The target is an HTH luxR-type domain-containing protein from Bacillota. Its site is a mostly helical surface on which aromatic and aliphatic side chains lie among acidic and basic ones.

Target sequence: MAYNKTSEERKWRYWKEQEEKKLRELGMEEEKIQKLRRMDREDFLEERRYREHLDEMMQDMDSIKQRDRGRFAQDIRELLDNIGDRRIYELLKGTEHQILEILLLSTWGYSGRDIAQIMGMAEQTVYTKRNRLRKKLNNLSKIE

Starting minibinder, 64 residues: SSRAEIIEAAAELLAERLGPRPGESEAAFRRRARRLLRRRLFFLGITDPEDVEEALRLFMSFRQ

None of these binders has been made or assayed; all structures and binding outcomes are computed.

At the start, the binder's first helix lays Leu13 against target Glu19 and Lys22, and Arg17 against target Trp15. The following loop reaches target Glu47, Tyr50 and Arg51. From the second helix, binder Arg35, Arg39 and Arg40 form salt bridges, while Phe43 and Leu44 meet a largely nonpolar patch around target Met28.

The first design makes the substitution Arg17Tyr, at the first-helix position that rests on target Trp15. It ranks higher and becomes the running best. The pose shifts, Tyr17 contacts both Trp12 and Trp15 of the target, and binder Leu14 also reaches Trp15, although a backbone hydrogen bond from binder Pro22 to target Tyr50 is lost. An aromatic ring probably suits the two tryptophans better than a flexible, charged chain does.

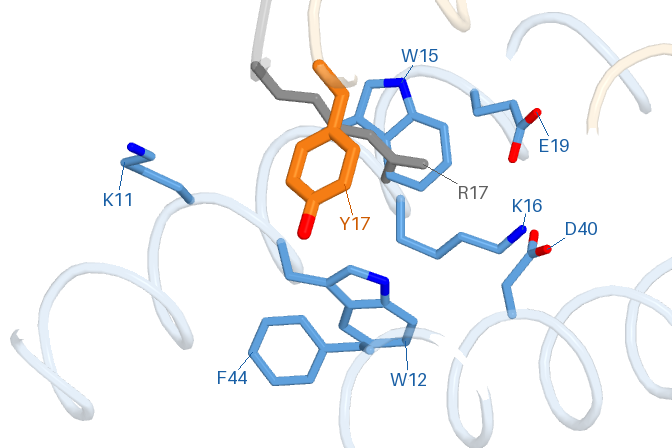
Arg17Tyr near target Trp12 and Trp15, with the old side chain in gray, the new one in orange and target residues in blue. Here and below, any dashes link polar atoms that lie close in one sampled model; the text follows the consensus of the predictions, so the two can differ.

Pro22Trp + Arg39Pro + Phe42Glu is built on that design. Loop residue Pro22 touches target Arg51. In the second helix, Phe42 has no steady partner, whereas Arg39 lies on target Leu36 and Met39, hydrogen-bonds to the latter's backbone and pairs with target Asp40 and Asp43. The calculation favors the combination, and all three substitutions are carried forward. Pro39 keeps the nonpolar contacts without the polar ones, Trp22 only grazes target Tyr50 and Leu54, and Glu42 remains unpartnered. Binder Leu36 now meets target Asp43, and binder Arg40 meets target Leu36. A compact proline may let the helix settle closer, but the gain cannot be assigned to any one change.

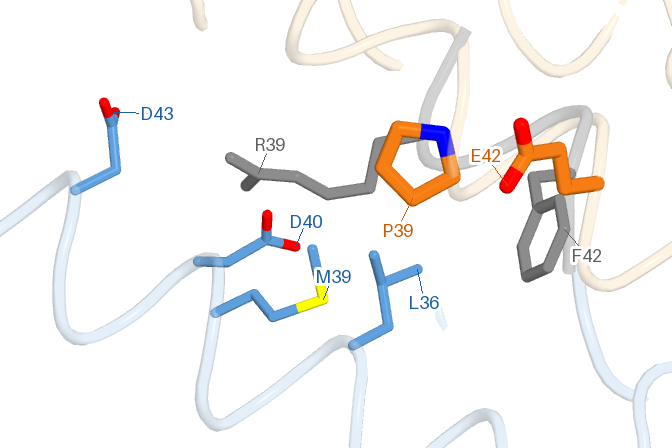
Arg39Pro + Phe42Glu, with target Leu36, Met39, Asp40 and Asp43.

Leu44Met alters a second-helix residue that now sits against target Leu26, Gly27 and Met28. The ranking is essentially unchanged, so leucine stays. Methionine touches the same residues, and binder Ser1 comes to rest on target Leu26. This patch appears to accept either nonpolar chain.

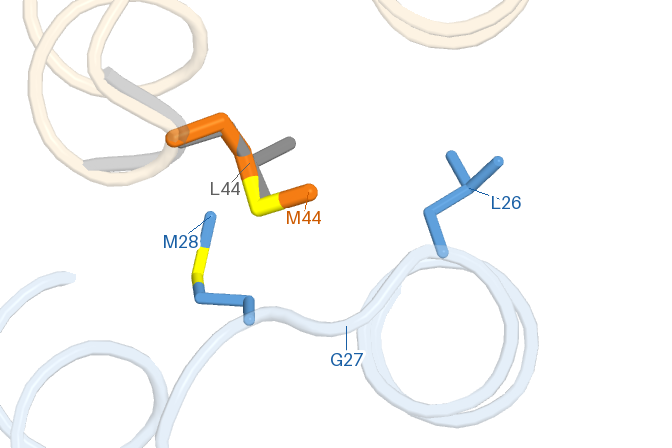
Leu44Met beside target Leu26, Gly27 and Met28, with the old binder superposed on the new pose.

The next design is Ile6Tyr + Arg21Tyr + Arg40Ala. Binder Ile6 brushes target Leu26, and Arg21 pairs with target Glu47 while lying on Tyr50. Binder Arg40 bridges target Glu19 and Asp40 and touches target Leu36, close to the like charge of target Lys16. The predicted loss is large, and the binder can no longer be placed reliably. Removing the salt bridges of both arginines is a plausible cause, though no new contacts can be read.

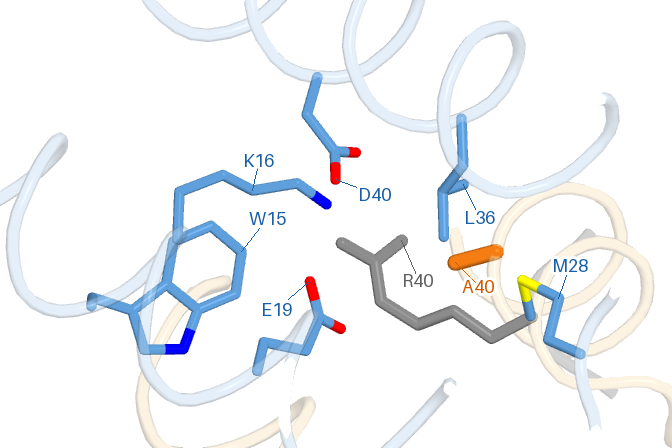
Arg40Ala laid onto the earlier pose, near target Lys16, Glu19, Leu36 and Asp40.

Phe43Ile replaces the second-helix ring that lies among target Met28, Lys32, Lys35, Leu36 and Met39. The modelled interaction gets much weaker. Isoleucine keeps the other partners but misses Met28, and the pose shifts: some contacts form elsewhere, while binder Pro39 leaves target Leu36 and binder Leu44 leaves target Leu26. Nonpolar character alone seems insufficient, perhaps because a short, branched chain cannot span the patch as a ring does.

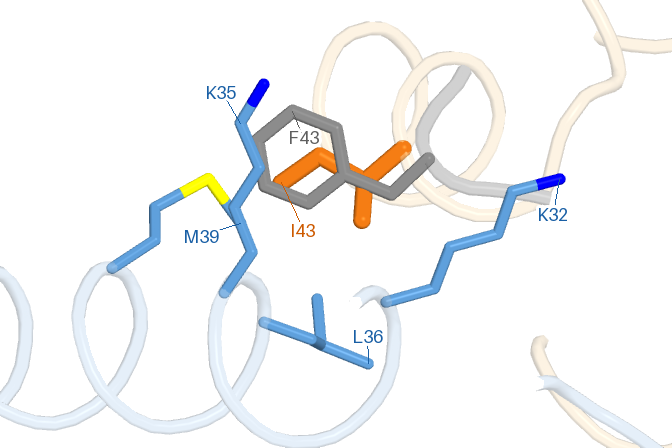
Phe43Ile with target Lys32, Lys35, Leu36 and Met39, the old binder superposed on the new pose.

Leu13Arg + Arg40Asn + Phe43Asn involves both helices. Binder Leu13 contacts target Glu19 and Lys22 and makes a backbone hydrogen bond to target Trp15; Arg40 holds its two acidic partners, and Phe43 covers the nonpolar patch. This design is strongly disfavored by the calculation and yields no dependable pose. Asparagine offers neither arginine's charge nor phenylalanine's broad face, so several interactions probably fail together.

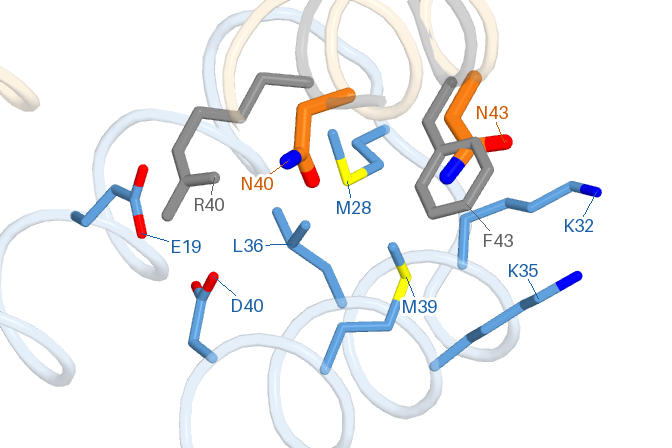
Arg40Asn + Phe43Asn on the earlier pose, with target Glu19, Met28, Leu36, Met39 and Asp40.

Phe43Gln changes only the ring that reaches from target Met28 across to Met39. It ranks far lower than the running best. Glutamine retains target Met28 and Lys32 but gives up Lys35, Leu36 and Met39. A narrow, polar side chain is presumably a poor cover for a surface made of methionines, leucine and the hydrocarbon stems of lysines.

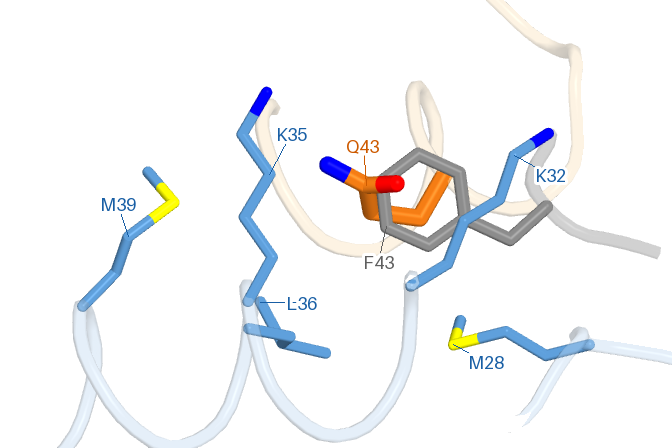
Phe43Gln among target Met28, Lys32, Lys35, Leu36 and Met39.

In Ala9Glu + Leu36Ile + Arg40Ile, the original alanine lightly touches target Lys22 and Leu26, the leucine rests on target Asp43, and the arginine pairs with target Glu19 and Asp40. The set is predicted to be very damaging, and the binder's position becomes uncertain. Isoleucine cannot replace the salt bridges, and two beta-branched residues may also suit the second helix less well.

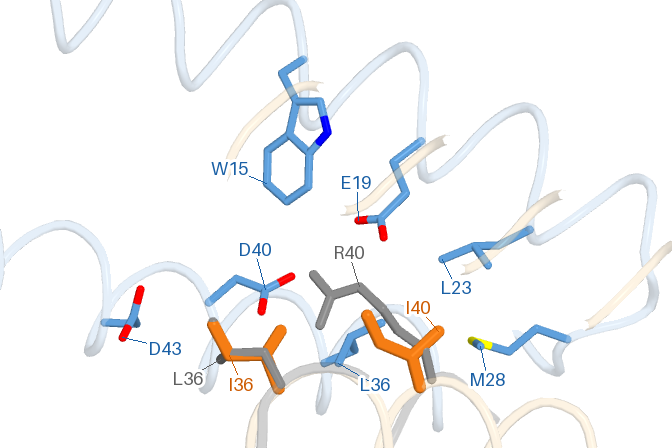
Leu36Ile + Arg40Ile on the earlier pose, near target Glu19, Leu36, Asp40 and Asp43.

Leu13Asp + Leu14Glu + Pro39Glu introduces three acids. The binder's two leucines lie along target Trp15, Glu19 and Lys22, and its proline meets target Leu36 and Met39. A large predicted loss follows, with no trustworthy model of the complex. The carboxylates would take away nonpolar contact and could be repelled by target Glu19 and Asp40, but their separate effects are unknown.

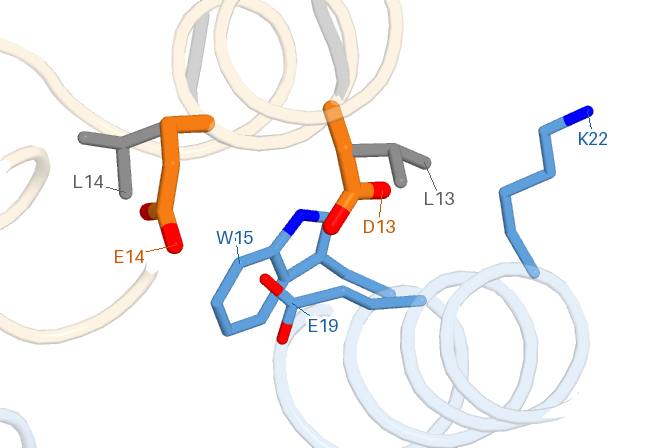
Leu13Asp + Leu14Glu on the earlier pose, beside target Trp15, Glu19 and Lys22.

Glu5Asp + Phe43Arg + Leu44Phe combines a first-helix position that has no steady contact with the two binder residues adjoining target Met28. The design ranks far lower. Asp5 remains free of the target, and Phe44 touches target Leu23, Leu26 and Met28. Arg43 keeps target Met28, Lys32 and Leu36 but loses Lys35 and Met39, while binder Pro39 parts from target Leu36. Reduced coverage and a positive charge near two target lysines are likely liabilities, although the bulk of Phe44 may contribute.

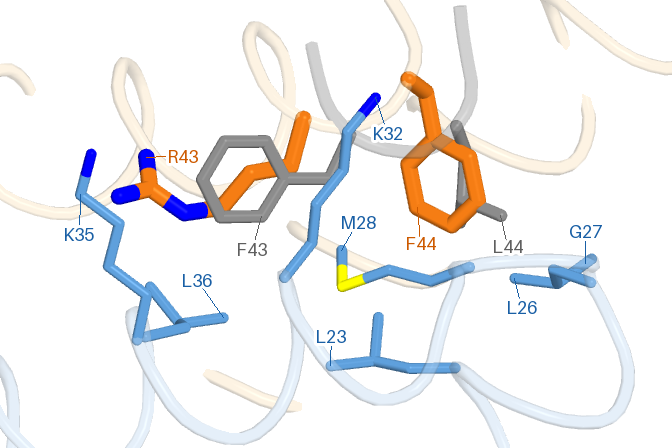
Phe43Arg + Leu44Phe, with target Leu23, Leu26, Met28, Lys32, Lys35 and Leu36.

Next comes Glu16Gln + Arg40His + Leu44Asn. Binder Glu16 skims target Trp15, Arg40 links target Glu19 and Asp40, and Leu44 covers target Leu26 through Met28. The calculation strongly disfavors the result and settles on no reliable arrangement. Histidine is shorter than arginine and mostly uncharged, and asparagine is polar, so both charge pairing and nonpolar packing may suffer.

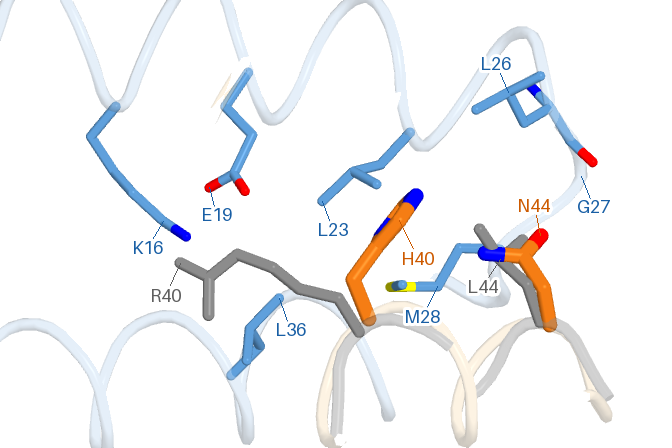
Arg40His + Leu44Asn on the earlier pose, near target Glu19, Leu26, Gly27 and Met28.

Leu14Ile + Arg21Ile + Phe43Tyr changes the leucine on target Trp15, the arginine paired with target Glu47, and the ring on the nonpolar patch. The modelled interaction gets weaker, though less severely than with the other replacements of Phe43. In a shifted pose, Ile14 still meets target Trp15, and Ile21 touches target Glu47 and Tyr50 without a salt bridge. Tyr43 keeps target Met28, Lys32 and Leu36 but loses Lys35 and Met39. Retaining a ring may limit the damage, while either the added hydroxyl or the missing charge could account for the loss.

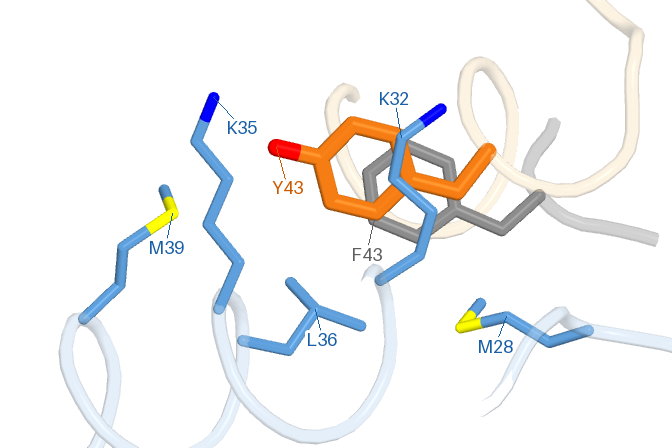
Phe43Tyr among target Met28, Lys32, Lys35, Leu36 and Met39.

Tyr17Pro + Trp22Pro + Leu44Val acts on three regions of the binder. Tyr17 lies against the target's Trp12 and Trp15, Trp22 has marginal contact with target Tyr50 and Leu54, and Leu44 sits by target Gly27. Together the substitutions are predicted to be highly damaging, leaving the pose unresolved. Since Pro22 was compatible with a defined pose earlier, likelier causes are proline's removal of the ring at position 17, its possible distortion of the first helix, and valine's shorter reach.

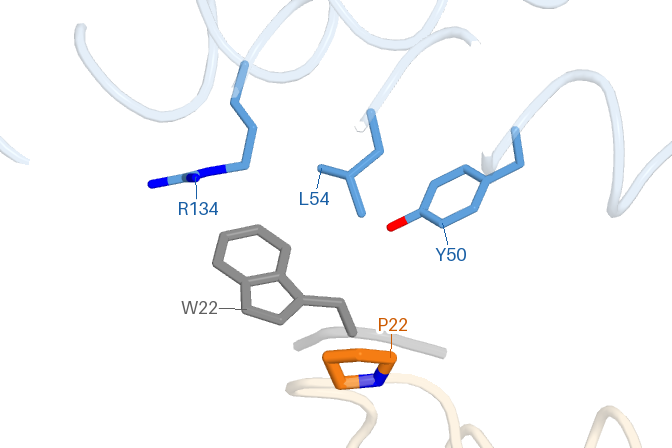
Trp22Pro on the earlier pose, with target Tyr50, Leu54 and Arg134.

Ser1Ala + Arg21Phe + Arg40Phe replaces the binder's terminal serine, which just reaches target Glu25 and Leu26, and the arginines that pair with target Glu47, Glu19 and Asp40. It ranks far lower, and no convincing placement emerges. Phenylalanine supplies bulk without charge, which suggests that size alone does not satisfy these acidic partners.

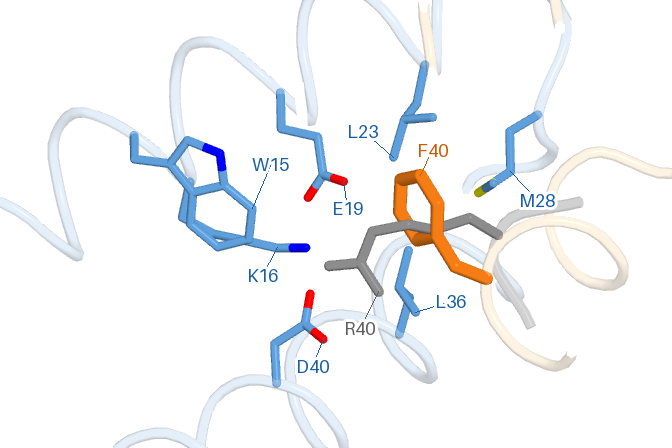
Arg40Phe on the earlier pose, near target Trp15, Glu19, Leu36 and Asp40.

In Glu5Tyr + Leu14Ile + Arg40Lys, the outgoing glutamate has no steady partner, the leucine touches target Trp15, and the arginine bridges target Glu19 and Asp40. The predicted loss is large. Yet Lys40 keeps both salt bridges, Ile14 stays on the tryptophan, and Tyr5 adds a hydrogen bond to target Lys22 and contact with target Leu26. Binder Phe43 does lose target Met39, but the contacts do not readily explain so large a drop.

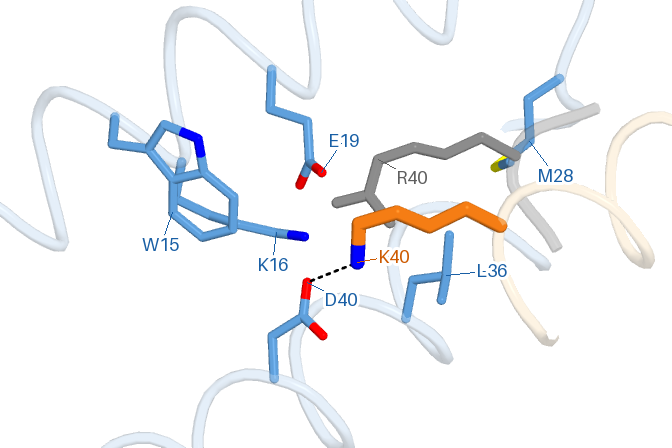
Arg40Lys with target Lys16, Glu19, Leu36 and Asp40.

Arg21Lys + Leu36Arg + Arg40Leu redistributes positive charge. Beforehand, binder Arg21 pairs with target Glu47, binder Leu36 touches target Asp43, and binder Arg40 engages target Glu19 and Asp40. The design is heavily disfavored by the calculation, and its binding mode is undetermined. An arginine one helical turn away apparently cannot stand in for Arg40, though the other two substitutions may carry costs of their own.

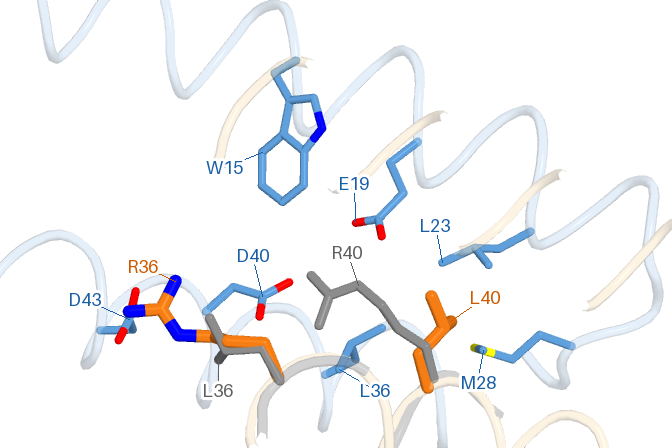
Leu36Arg + Arg40Leu on the earlier pose, near target Glu19, Leu36, Asp40 and Asp43.

Arg32Lys + Leu36Gln + Leu44Met lies wholly in the binder's second helix. Arg32 has no lasting target contact, Leu36 rests on target Asp43, and Leu44 covers target Leu26, Gly27 and Met28. The result is a predicted gain, and this design becomes the running best. Lys32 stays unpartnered, Gln36 only brushes target Asp43, Met44 keeps leucine's contacts, and binder Ser1 settles on target Leu26. Leu44Met alone was about neutral and gave the same Ser1 contact, so the gain probably involves the other substitutions or the combination. Polar glutamine may be a better neighbor for an aspartate, but the contacts do not establish this.

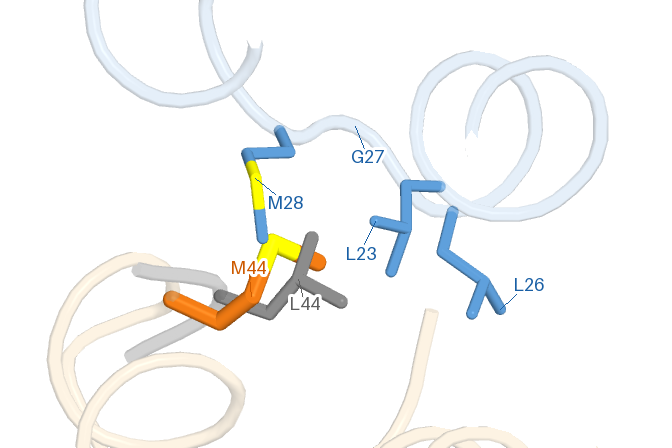
Leu44Met beside target Leu23, Leu26, Gly27 and Met28.

That design is the best overall. It carries Arg17Tyr + Pro22Trp + Arg32Lys + Leu36Gln + Arg39Pro + Phe42Glu + Leu44Met, ranks far higher than the start, and has a confidently predicted interface.

Final sequence: SSRAEIIEAAAELLAEYLGPRWGESEAAFRRKARRQLRPRLEFMGITDPEDVEEALRLFMSFRQ

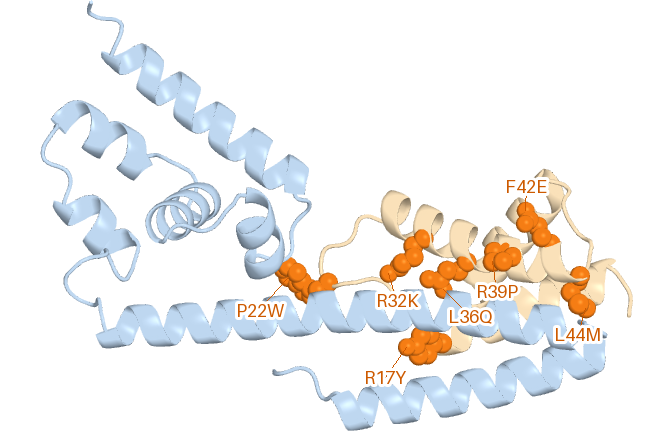
The whole final complex, with the target in pale blue, the binder in pale orange and side chains that differ from the start as orange spheres.

The predictions favor a binder that covers two nonpolar regions of this target and pairs with the neighboring acids. At target Trp12 and Trp15, they favor tyrosine at binder position 17, the only substitution to give a gain by itself, with Leu13 and Leu14 alongside. Around target Met28, Leu36 and Met39, they favor phenylalanine at binder position 43, flanked by a compact Pro39 and by leucine or methionine at 44. Isoleucine or glutamine at 43 is enough to cause a large predicted loss.

Among the charged positions, the favored designs keep binder Arg40 between target Glu19 and Asp40, and binder Arg21 at target Glu47. Every design replacing either ranks lower, even with lysine, although neither is ever changed alone. Binder Arg35 pairs with target Asp43 but is never varied, and the salt bridges of the original Arg39 appear dispensable. The changes to avoid, on these predictions, are removing the rings at 17 and 43, giving up Arg40, and putting charged or strongly polar side chains on the nonpolar contacts.